Designing a nanobody against the transcriptional repressor SdpR

The target is the bacterial transcriptional repressor SdpR: MARSPTTADAFAAIAEPRRREILGILAGGIGEAAERDVTWIVEELGWPQPQVSKHLGVLRKVGLVSVVRKGRRRMYSLNGEELRPVYEWVKAYERYWDHQLKRIKDRAEQMERESSLKERSSHSGRT

The starting binder is a nanobody, numbered sequentially along its chain rather than by an antibody scheme: QVQLQESGGGLVQAGGSLRLSCAASGTTFSDNESGWYRQAPGKEREFVATIDFDGLTFYADSVKGRFTISRDNAKNTVYLQMNSLKPEDTAVYYCAVQVFKNSPPPSYVDYWGQGTQVTVSS

Modelled complex:
Amino acid sequence: MARSPTTADAFAAIAEPRRREILGILAGGIGEAAERDVTWIVEELGWPQPQVSKHLGVLRKVGLVSVVRKGRRRMYSLNGEELRPVYEWVKAYERYWDHQLKRIKDRAEQMERESSLKERSSHSGRT
Amino acid sequence: QVQLQESGGGLVQAGGSLRLSCAASGTTFSDNESGWYRQAPGKEREFVATIDFDGLTFYADSVKGRFTISRDNAKNTVYLQMNSLKPEDTAVYYCAVQVFKNSPPPSYVDYWGQGTQVTVSS
Repeated sequence: MARSPTTADAFAAIAEPRRREILGILAGGIGEAAERDVTWIVEELGWPQPQVSKHLGVLRKVGLVSVVRKGRRRMYSLNGEELRPVYEWVKAYERYWDHQLKRIKDRAEQMERESSLKERSSHSGRT
Repeated sequence: QVQLQESGGGLVQAGGSLRLSCAASGTTFSDNESGWYRQAPGKEREFVATIDFDGLTFYADSVKGRFTISRDNAKNTVYLQMNSLKPEDTAVYYCAVQVFKNSPPPSYVDYWGQGTQVTVSS
């Protein structure tokens, strides 16, 4: 099996938008369609073959894709589980987003209440 | 015009070593998949080893650990180092390159050398 990338390797690999596009089209395949050769990827994306090959090489070296030989073709597939370091890093911030959304909601509800009430305290009621 | 020229074949005792070379003109190995295939008398041509554009190598199970494929981009040459040779390695060895054609639809075209004889005596 391909080696697992570190968090730094995975982030560096997906920082490039074109590599994210390659991962995306590989992620859409199921069964035999989960494996694609370079000709299919070139046709699907409409990019020059040297560009596709360059990015596939980077993705393979960090372990985000695997390649197997079937006859005379090299078939690439996504190692989606190897994106777990990115997922875990982002997930650590999930509660921050939920907290911010709650603050936005509470503020909106407070503003609605204030617009319907007769009394408006100056902002001196807070620091 | 793509041309491939193999060299380095010959007669060797079992347990010995040989190094095959393949020089190309009309294409570059660094942009393409290239490698070695072999054909023993009365048998179909079989895969031995390939090296891909990014340097990734593949080997037939029968040669793993004994053969090593490599590429010298400056000389546009692919090599096959064959160690621990066995009589069953006796065959004509062919160099091949699979050239990508970017015409719609994208496809590959295979080019082959003339072959070099490897004979391993017991």

Every structure and every effect on binding described here is predicted by computation, not measured.

Q: In the binder's CDR2 loop, Asp54 forms a salt bridge with target Arg60. What does p.Asp54Leu do?

A: It is predicted to impair binding severely, so the starting design remains the reference, the best design so far against which each mutant is compared. The mutant has no reliable docked arrangement. Leucine is close to aspartate in size but cannot pair with arginine, which suggests that this position needs polarity or charge.

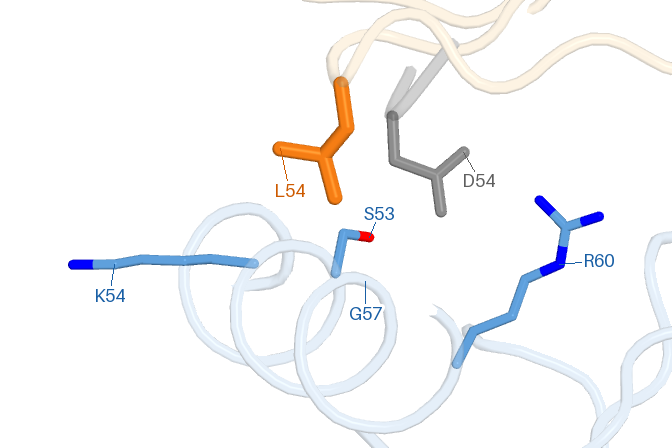
The binder's p.Asp54Leu is shown near target Ser53, Lys54, Gly57 and Arg60, with the old side chain gray, the new one orange and target residues blue. Dashes in these pictures mark polar contacts in a single prediction; the discussion ignores those that don't recur across predictions.

Q: Binder Leu56, also in CDR2, rests against target Arg60 and Val67. How does p.Leu56Phe fare?

A: This is a predicted gain, and the mutant becomes the reference. Phe56 touches the same residues, although the binder's framework Trp112 loses contact with target Arg72. The broader ring probably covers the valine and the hydrocarbon part of the arginine more fully.

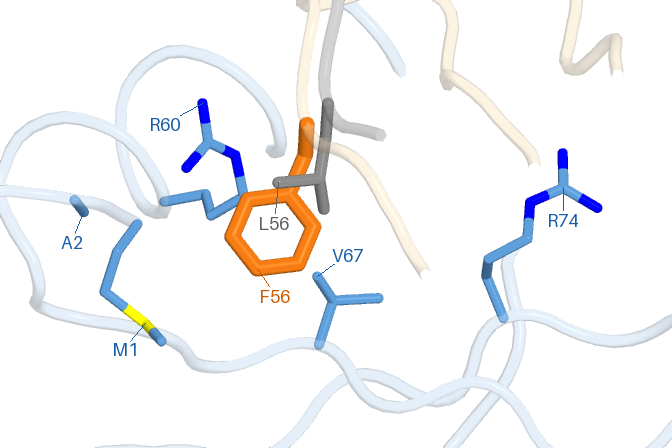
The binder's p.Leu56Phe is shown with target Arg60, Val67 and Arg74.

Q: In CDR3, binder Phe100 lies against Thr39, Val42 and Gln49, all in target helices. What follows from p.Phe100Ile?

A: The result is a large predicted loss, and the reference stands. The mutant finds no convincing position on the target. Isoleucine is hydrophobic but smaller and branched, and in this version of the binder it may supply too little surface to hold the loop in place.

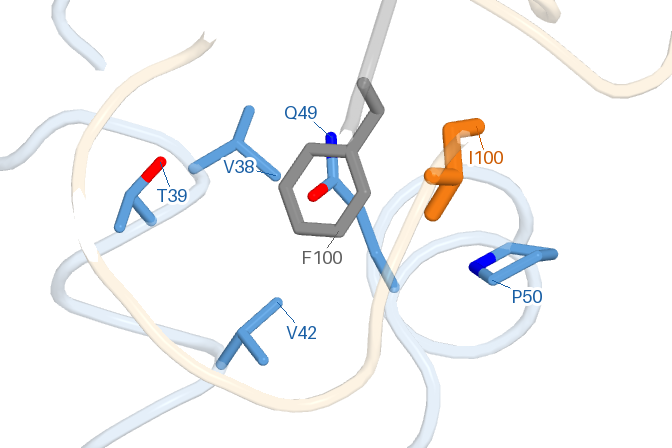
The binder's p.Phe100Ile is shown with target Val38, Thr39, Val42 and Gln49.

Q: The binder's CDR2 sets Phe53 against target Ser53 and Gly57, and Phe58 against target Val67, Val68, Arg69 and Arg74. Its CDR3 Asp110 forms a salt bridge with target Arg72. What about p.Phe53Leu + p.Phe58Arg + p.Asp110Glu?

A: The combination is predicted to be very damaging and is dropped. No dependable complex emerges. Removing two rings and bringing a positive charge toward target arginines are plausible causes, but this mutant cannot separate the effects of its replacements.

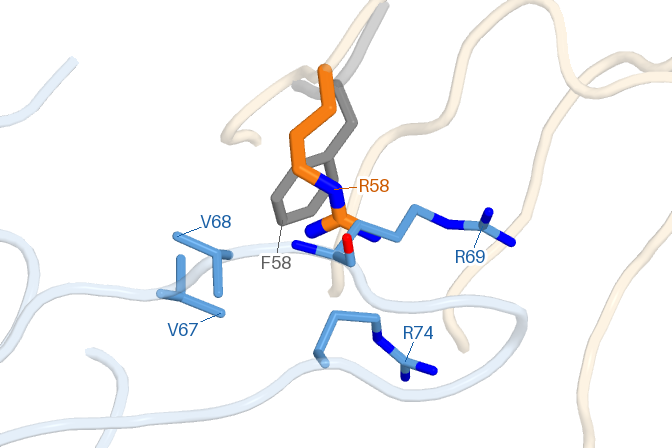
The binder's p.Phe58Arg, overlaid on the earlier design's pose, is shown with target Val67, Val68, Arg69 and Arg74.

Q: With binder Phe53 still lying against target Ser53 and Gly57, what is the effect of p.Phe53Trp?

A: It is predicted to weaken binding, so the reference keeps phenylalanine. Trp53 touches target Ser53 but not Gly57, and the binder shifts. Binder Glu33 loses a salt bridge to target Arg69, and binder Gln98 a hydrogen bond to target Arg74. In these surroundings, making room for the larger ring seems to cost contacts elsewhere.

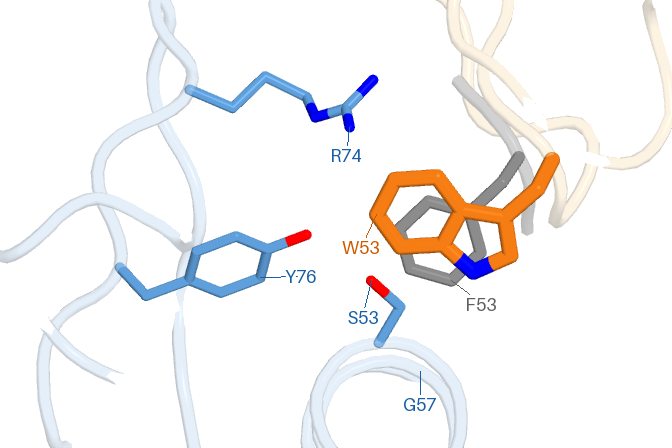
The binder's p.Phe53Trp is shown with target Ser53, Gly57, Arg74 and Tyr76.

Q: Binder Phe100 contacts target Thr39, Val42 and Gln49. How does p.Phe100Tyr compare?

A: Binding is predicted to be greatly impaired, and the replacement is discarded. The mutant cannot be placed with confidence. Tyrosine adds only a hydroxyl, so the site may lack either room or a hydrogen-bonding partner for that group.

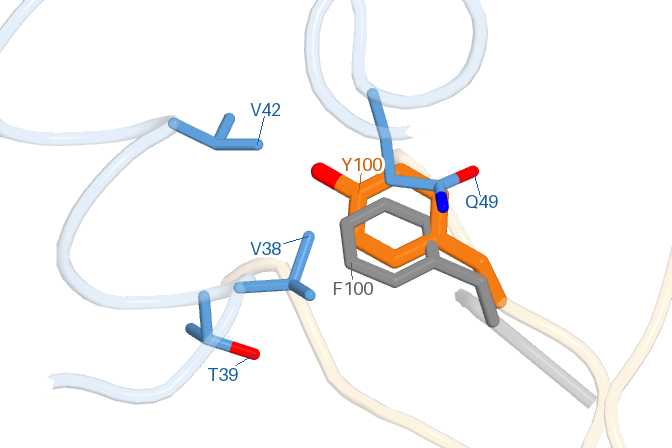
The binder's p.Phe100Tyr is shown with target Val38, Thr39, Val42 and Gln49.

Q: Asn102, in the binder's CDR3, only grazes target Gln49. What does p.Asn102Gln bring?

A: It is predicted to strengthen binding and joins Phe56 in a new reference. Gln102 forms hydrogen bonds to the backbone of target Trp47 and Gln49 and rests against Pro48. One extra methylene apparently lets the same amide group reach backbone atoms that asparagine could not.

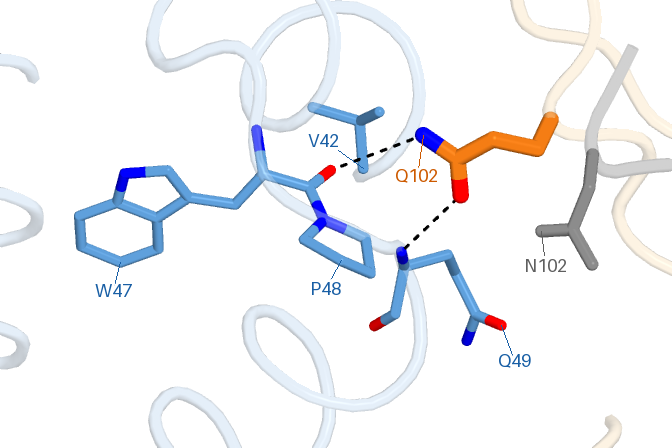
The binder's p.Asn102Gln is shown with target Val42, Trp47, Pro48 and Gln49.

Q: In this reference, binder Phe100 touches target Val38 as well as Thr39, Val42 and Gln49. What does p.Phe100Ile do here?

A: This time it is predicted to be tolerated, but it offers no advantage and is not kept. Ile100 retains those contacts except Val42, and binder Tyr108 gains a hydrogen bond to target Asp37. The two isoleucine mutants differ only at binder position 102, so Gln102 probably secures the loop well enough to permit a smaller hydrophobic residue. A replacement's effect can depend on its neighbors.

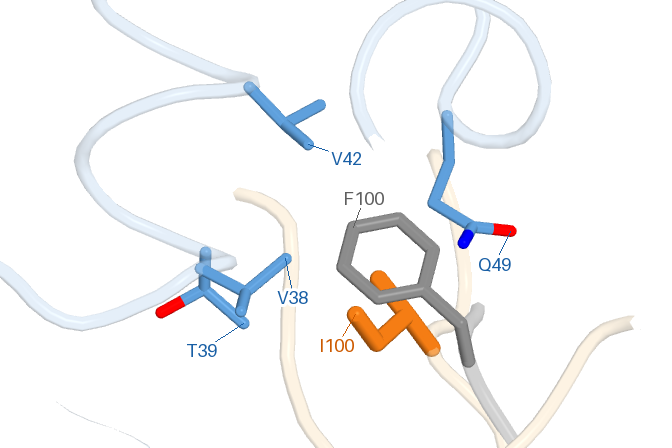
The binder's p.Phe100Ile is shown among target Val38, Thr39, Val42 and Gln49.

Q: Binder Thr57, in CDR2, makes no consistent contact with the target. What happens with p.Thr57Ile?

A: Predicted binding is essentially unchanged, and the reference stays. Ile57 makes no lasting contact either, while neighboring binder Phe58 loses its contact with target Arg74. A side chain away from the target surface probably has little to contribute directly.

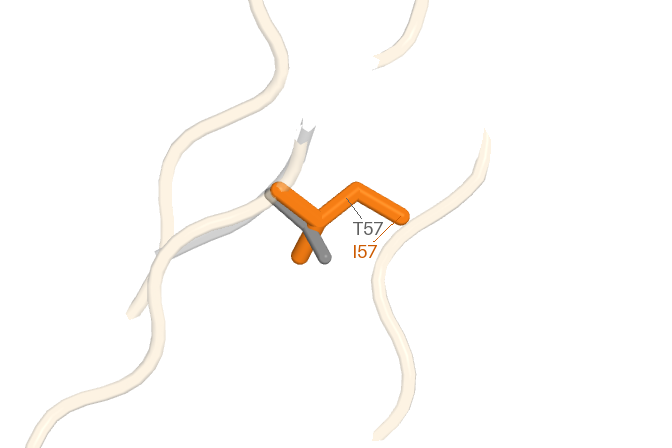
The binder's p.Thr57Ile is shown with no target residue close enough to be drawn.

Q: Binder Asp52, in CDR2, forms a salt bridge with target Arg74. In CDR3, Gln98 hydrogen-bonds to target Arg74 and the backbone of Arg72, and Ser107 just brushes target Thr39. How does p.Asp52Phe + p.Gln98Lys + p.Ser107Gln fare?

A: It gives a large predicted loss, and none of the replacements is carried forward. No credible binding arrangement is found. Removing an acid and adding a lysine beside target arginines could both be costly, though no single replacement can be blamed.

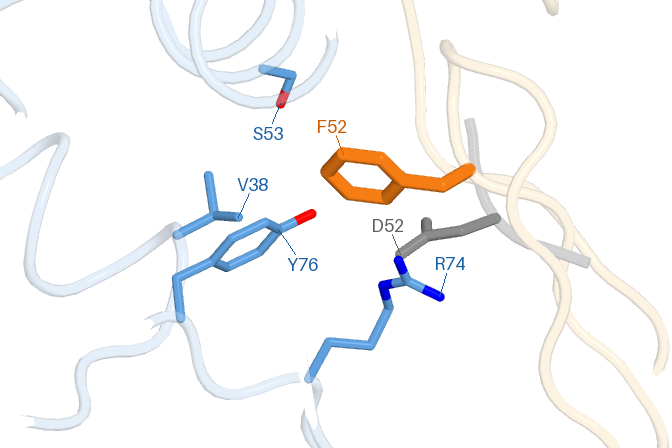
The binder's p.Asp52Phe is shown with target Val38, Ser53, Arg74 and Tyr76.

Q: Binder Asp54 now touches target Gly57 while pairing with Arg60. What comes of p.Asp54Gln?

A: It is predicted to impair binding, so aspartate stays. Gln54 keeps the Gly57 contact but cannot form the salt bridge. Binder Phe56 gains contact with target Lys61 and loses Val67, while binder Phe58 loses target Val68. Since both leucine and polar glutamine fall short, the negative charge itself probably matters.

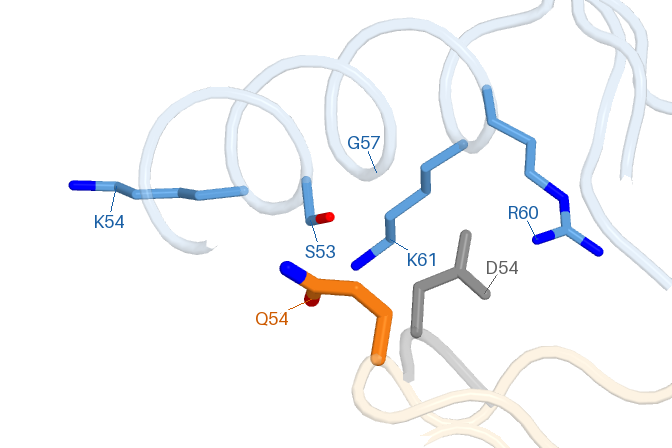
The binder's p.Asp54Gln is shown with target Gly57, Arg60 and Lys61.

Q: Binder Phe100 sits against target Val38, Thr39, Val42 and Gln49. What is the result of p.Phe100Arg?

A: Binding is predicted to weaken sharply, leaving the reference unchanged. The mutant has no trustworthy placement. A charged group probably suits this valine-lined patch poorly, consistent with the loss for tyrosine and the conditional tolerance of isoleucine.

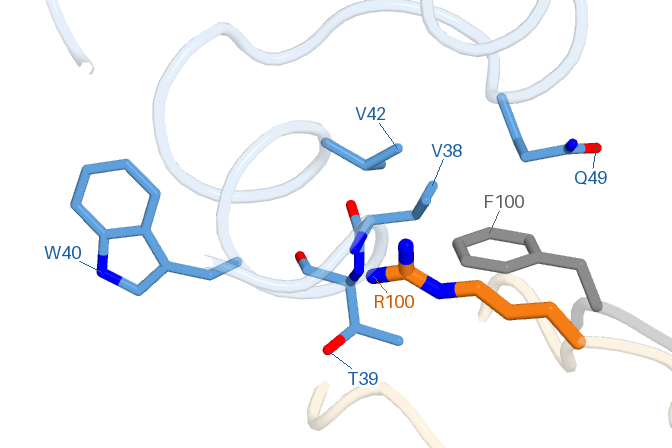
The binder's p.Phe100Arg, overlaid on the earlier design's pose, is shown with target Val38, Thr39, Val42 and Gln49.

Q: Binder Phe53 rests on target Ser53 in the current reference. What does p.Phe53Leu do alone?

A: It is predicted to be highly damaging and is set aside. No well-defined complex results. A flat ring may cover this part of the target helix in a way that branched leucine cannot. This replacement could have contributed to the loss in the earlier triple mutant that contained it.

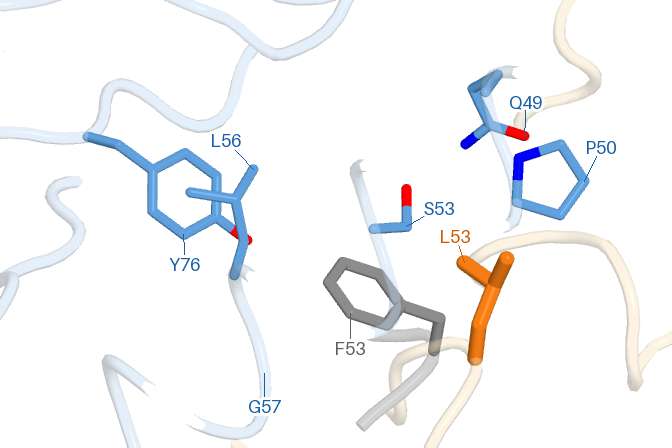
The binder's p.Phe53Leu is shown with target Ser53, Leu56, Gly57 and Tyr76.

Q: Binder Phe58 spans Val67, Val68, Arg69 and Arg74 on the target's strands. How does p.Phe58His fare?

A: A large predicted loss follows, and phenylalanine is retained. The mutant's position on the target is uncertain. Histidine is aromatic but smaller and more polar, so this surface probably needs a broad, nonpolar face. That would also fit the loss in the mutant carrying arginine here.

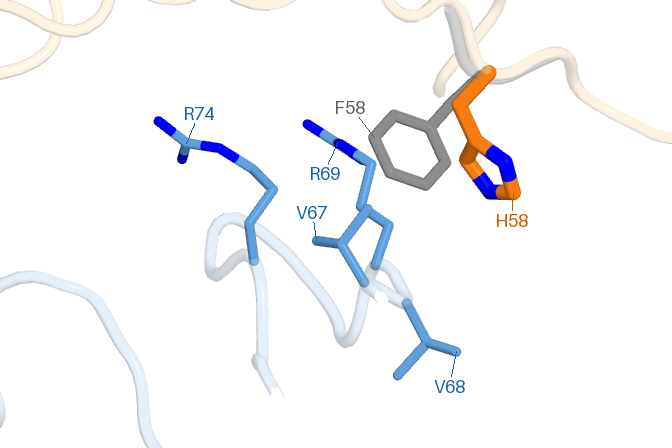
The binder's p.Phe58His, overlaid on the earlier design's pose, is shown with target Val67, Val68, Arg69 and Arg74.

Q: Binder Gln98 hydrogen-bonds to target Arg74 and the backbone of Arg72. What is the effect of p.Gln98Glu?

A: It is predicted to impair binding greatly, and the reference stands. Glu98 forms a salt bridge with target Arg72 in place of the former hydrogen bonds. The contacts alone do not explain so large a loss. One possibility is that shielding a carboxylate from water here costs more than the salt bridge returns.

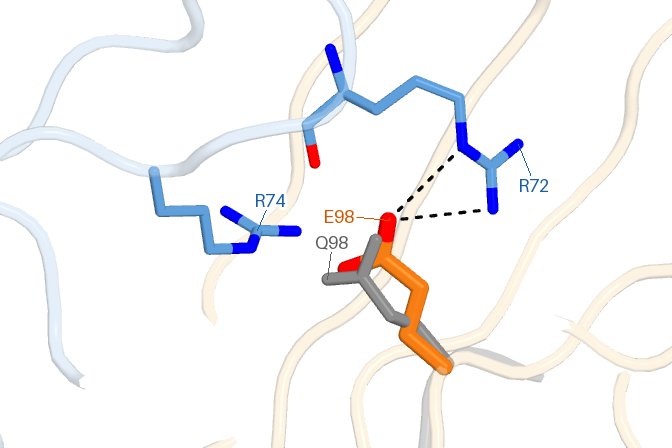
The binder's p.Gln98Glu is shown with target Arg72 and Arg74.

Q: Binder Phe53 touches target Ser53, binder Thr57 has no regular partner, and binder Gln98 bonds to target Arg74 and the Arg72 backbone. What about p.Phe53Trp + p.Thr57Ile + p.Gln98Phe?

A: Together they are predicted to improve binding, and all three enter the reference. Trp53 stays on target Ser53, Ile57 grazes target Arg74, and Phe98 lies against target Arg72. Binder Thr50 and the backbone of Phe56 gain hydrogen bonds to target Arg74. Binder Asp54 gains a salt bridge to target Lys61 and leaves Gly57, while binder Glu33 and Tyr37 lose their bonds to target Arg69.

A ring against arginine is chemically reasonable, but Phe98 is never tested alone. Separately, Trp53 gave a predicted loss in an earlier reference and Ile57 was neutral, so the credit belongs to the combination.

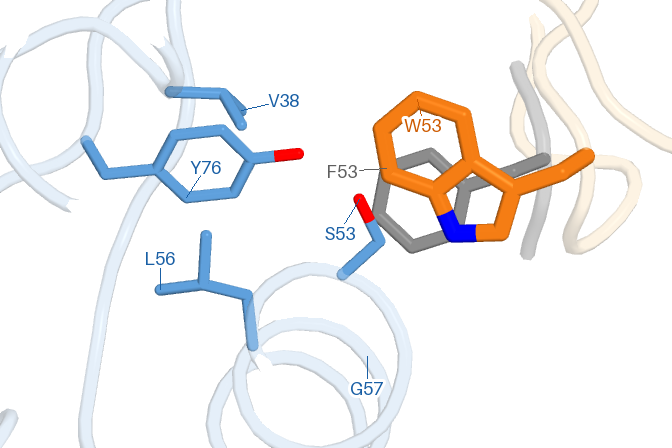
The binder's p.Phe53Trp is shown with target Val38, Ser53, Leu56, Gly57 and Tyr76.

The best design overall carries p.Phe53Trp + p.Leu56Phe + p.Thr57Ile + p.Gln98Phe + p.Asn102Gln. Its interface is modeled with confidence, and it is predicted to bind far better than the starting design.

Its sequence is: QVQLQESGGGLVQAGGSLRLSCAASGTTFSDNESGWYRQAPGKEREFVATIDWDGFIFYADSVKGRFTISRDNAKNTVYLQMNSLKPEDTAVYYCAVFVFKQSPPPSYVDYWGQGTQVTVSS

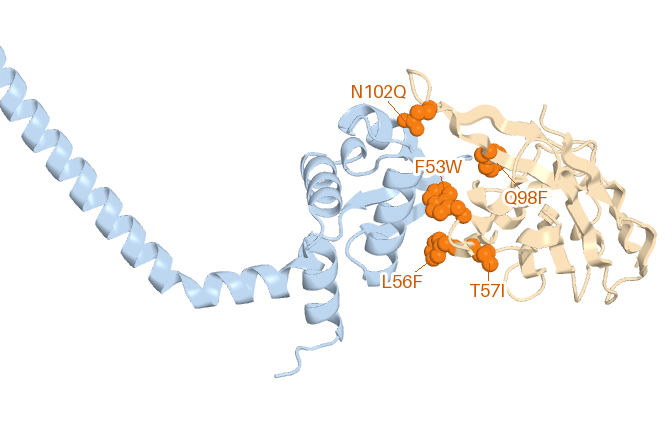
The whole final complex is shown with the target pale blue, the binder pale orange and the side chains that differ from the start as orange spheres.

Against SdpR, the predictions favor aromatic rings supported by well-placed acids. In the binder's CDR2, they favor a large ring at position 53 against target Ser53, with tryptophan advantageous only in combination, and phenylalanines at 56 and 58 over the target surface around Val67. Binder Asp54 should keep its charge near target Arg60 and Lys61. Binder Glu33 and Asp52 pair with target Arg74, and binder Asp110 with target Arg72 and Arg73, although these three acids are not tested individually.

In CDR3, the predictions favor a nonpolar residue at 100, most dependably phenylalanine, against target Val38, Thr39 and Val42. They also favor glutamine at 102 to reach the backbone of target Trp47 and Gln49, and an uncharged residue at 98 beside target Arg72. They argue against neutralizing binder position 54, putting leucine at 53 or histidine at 58, and putting tyrosine or arginine at 100. Even on this arginine-rich surface, an added acid can bring a predicted loss, as glutamate does at 98.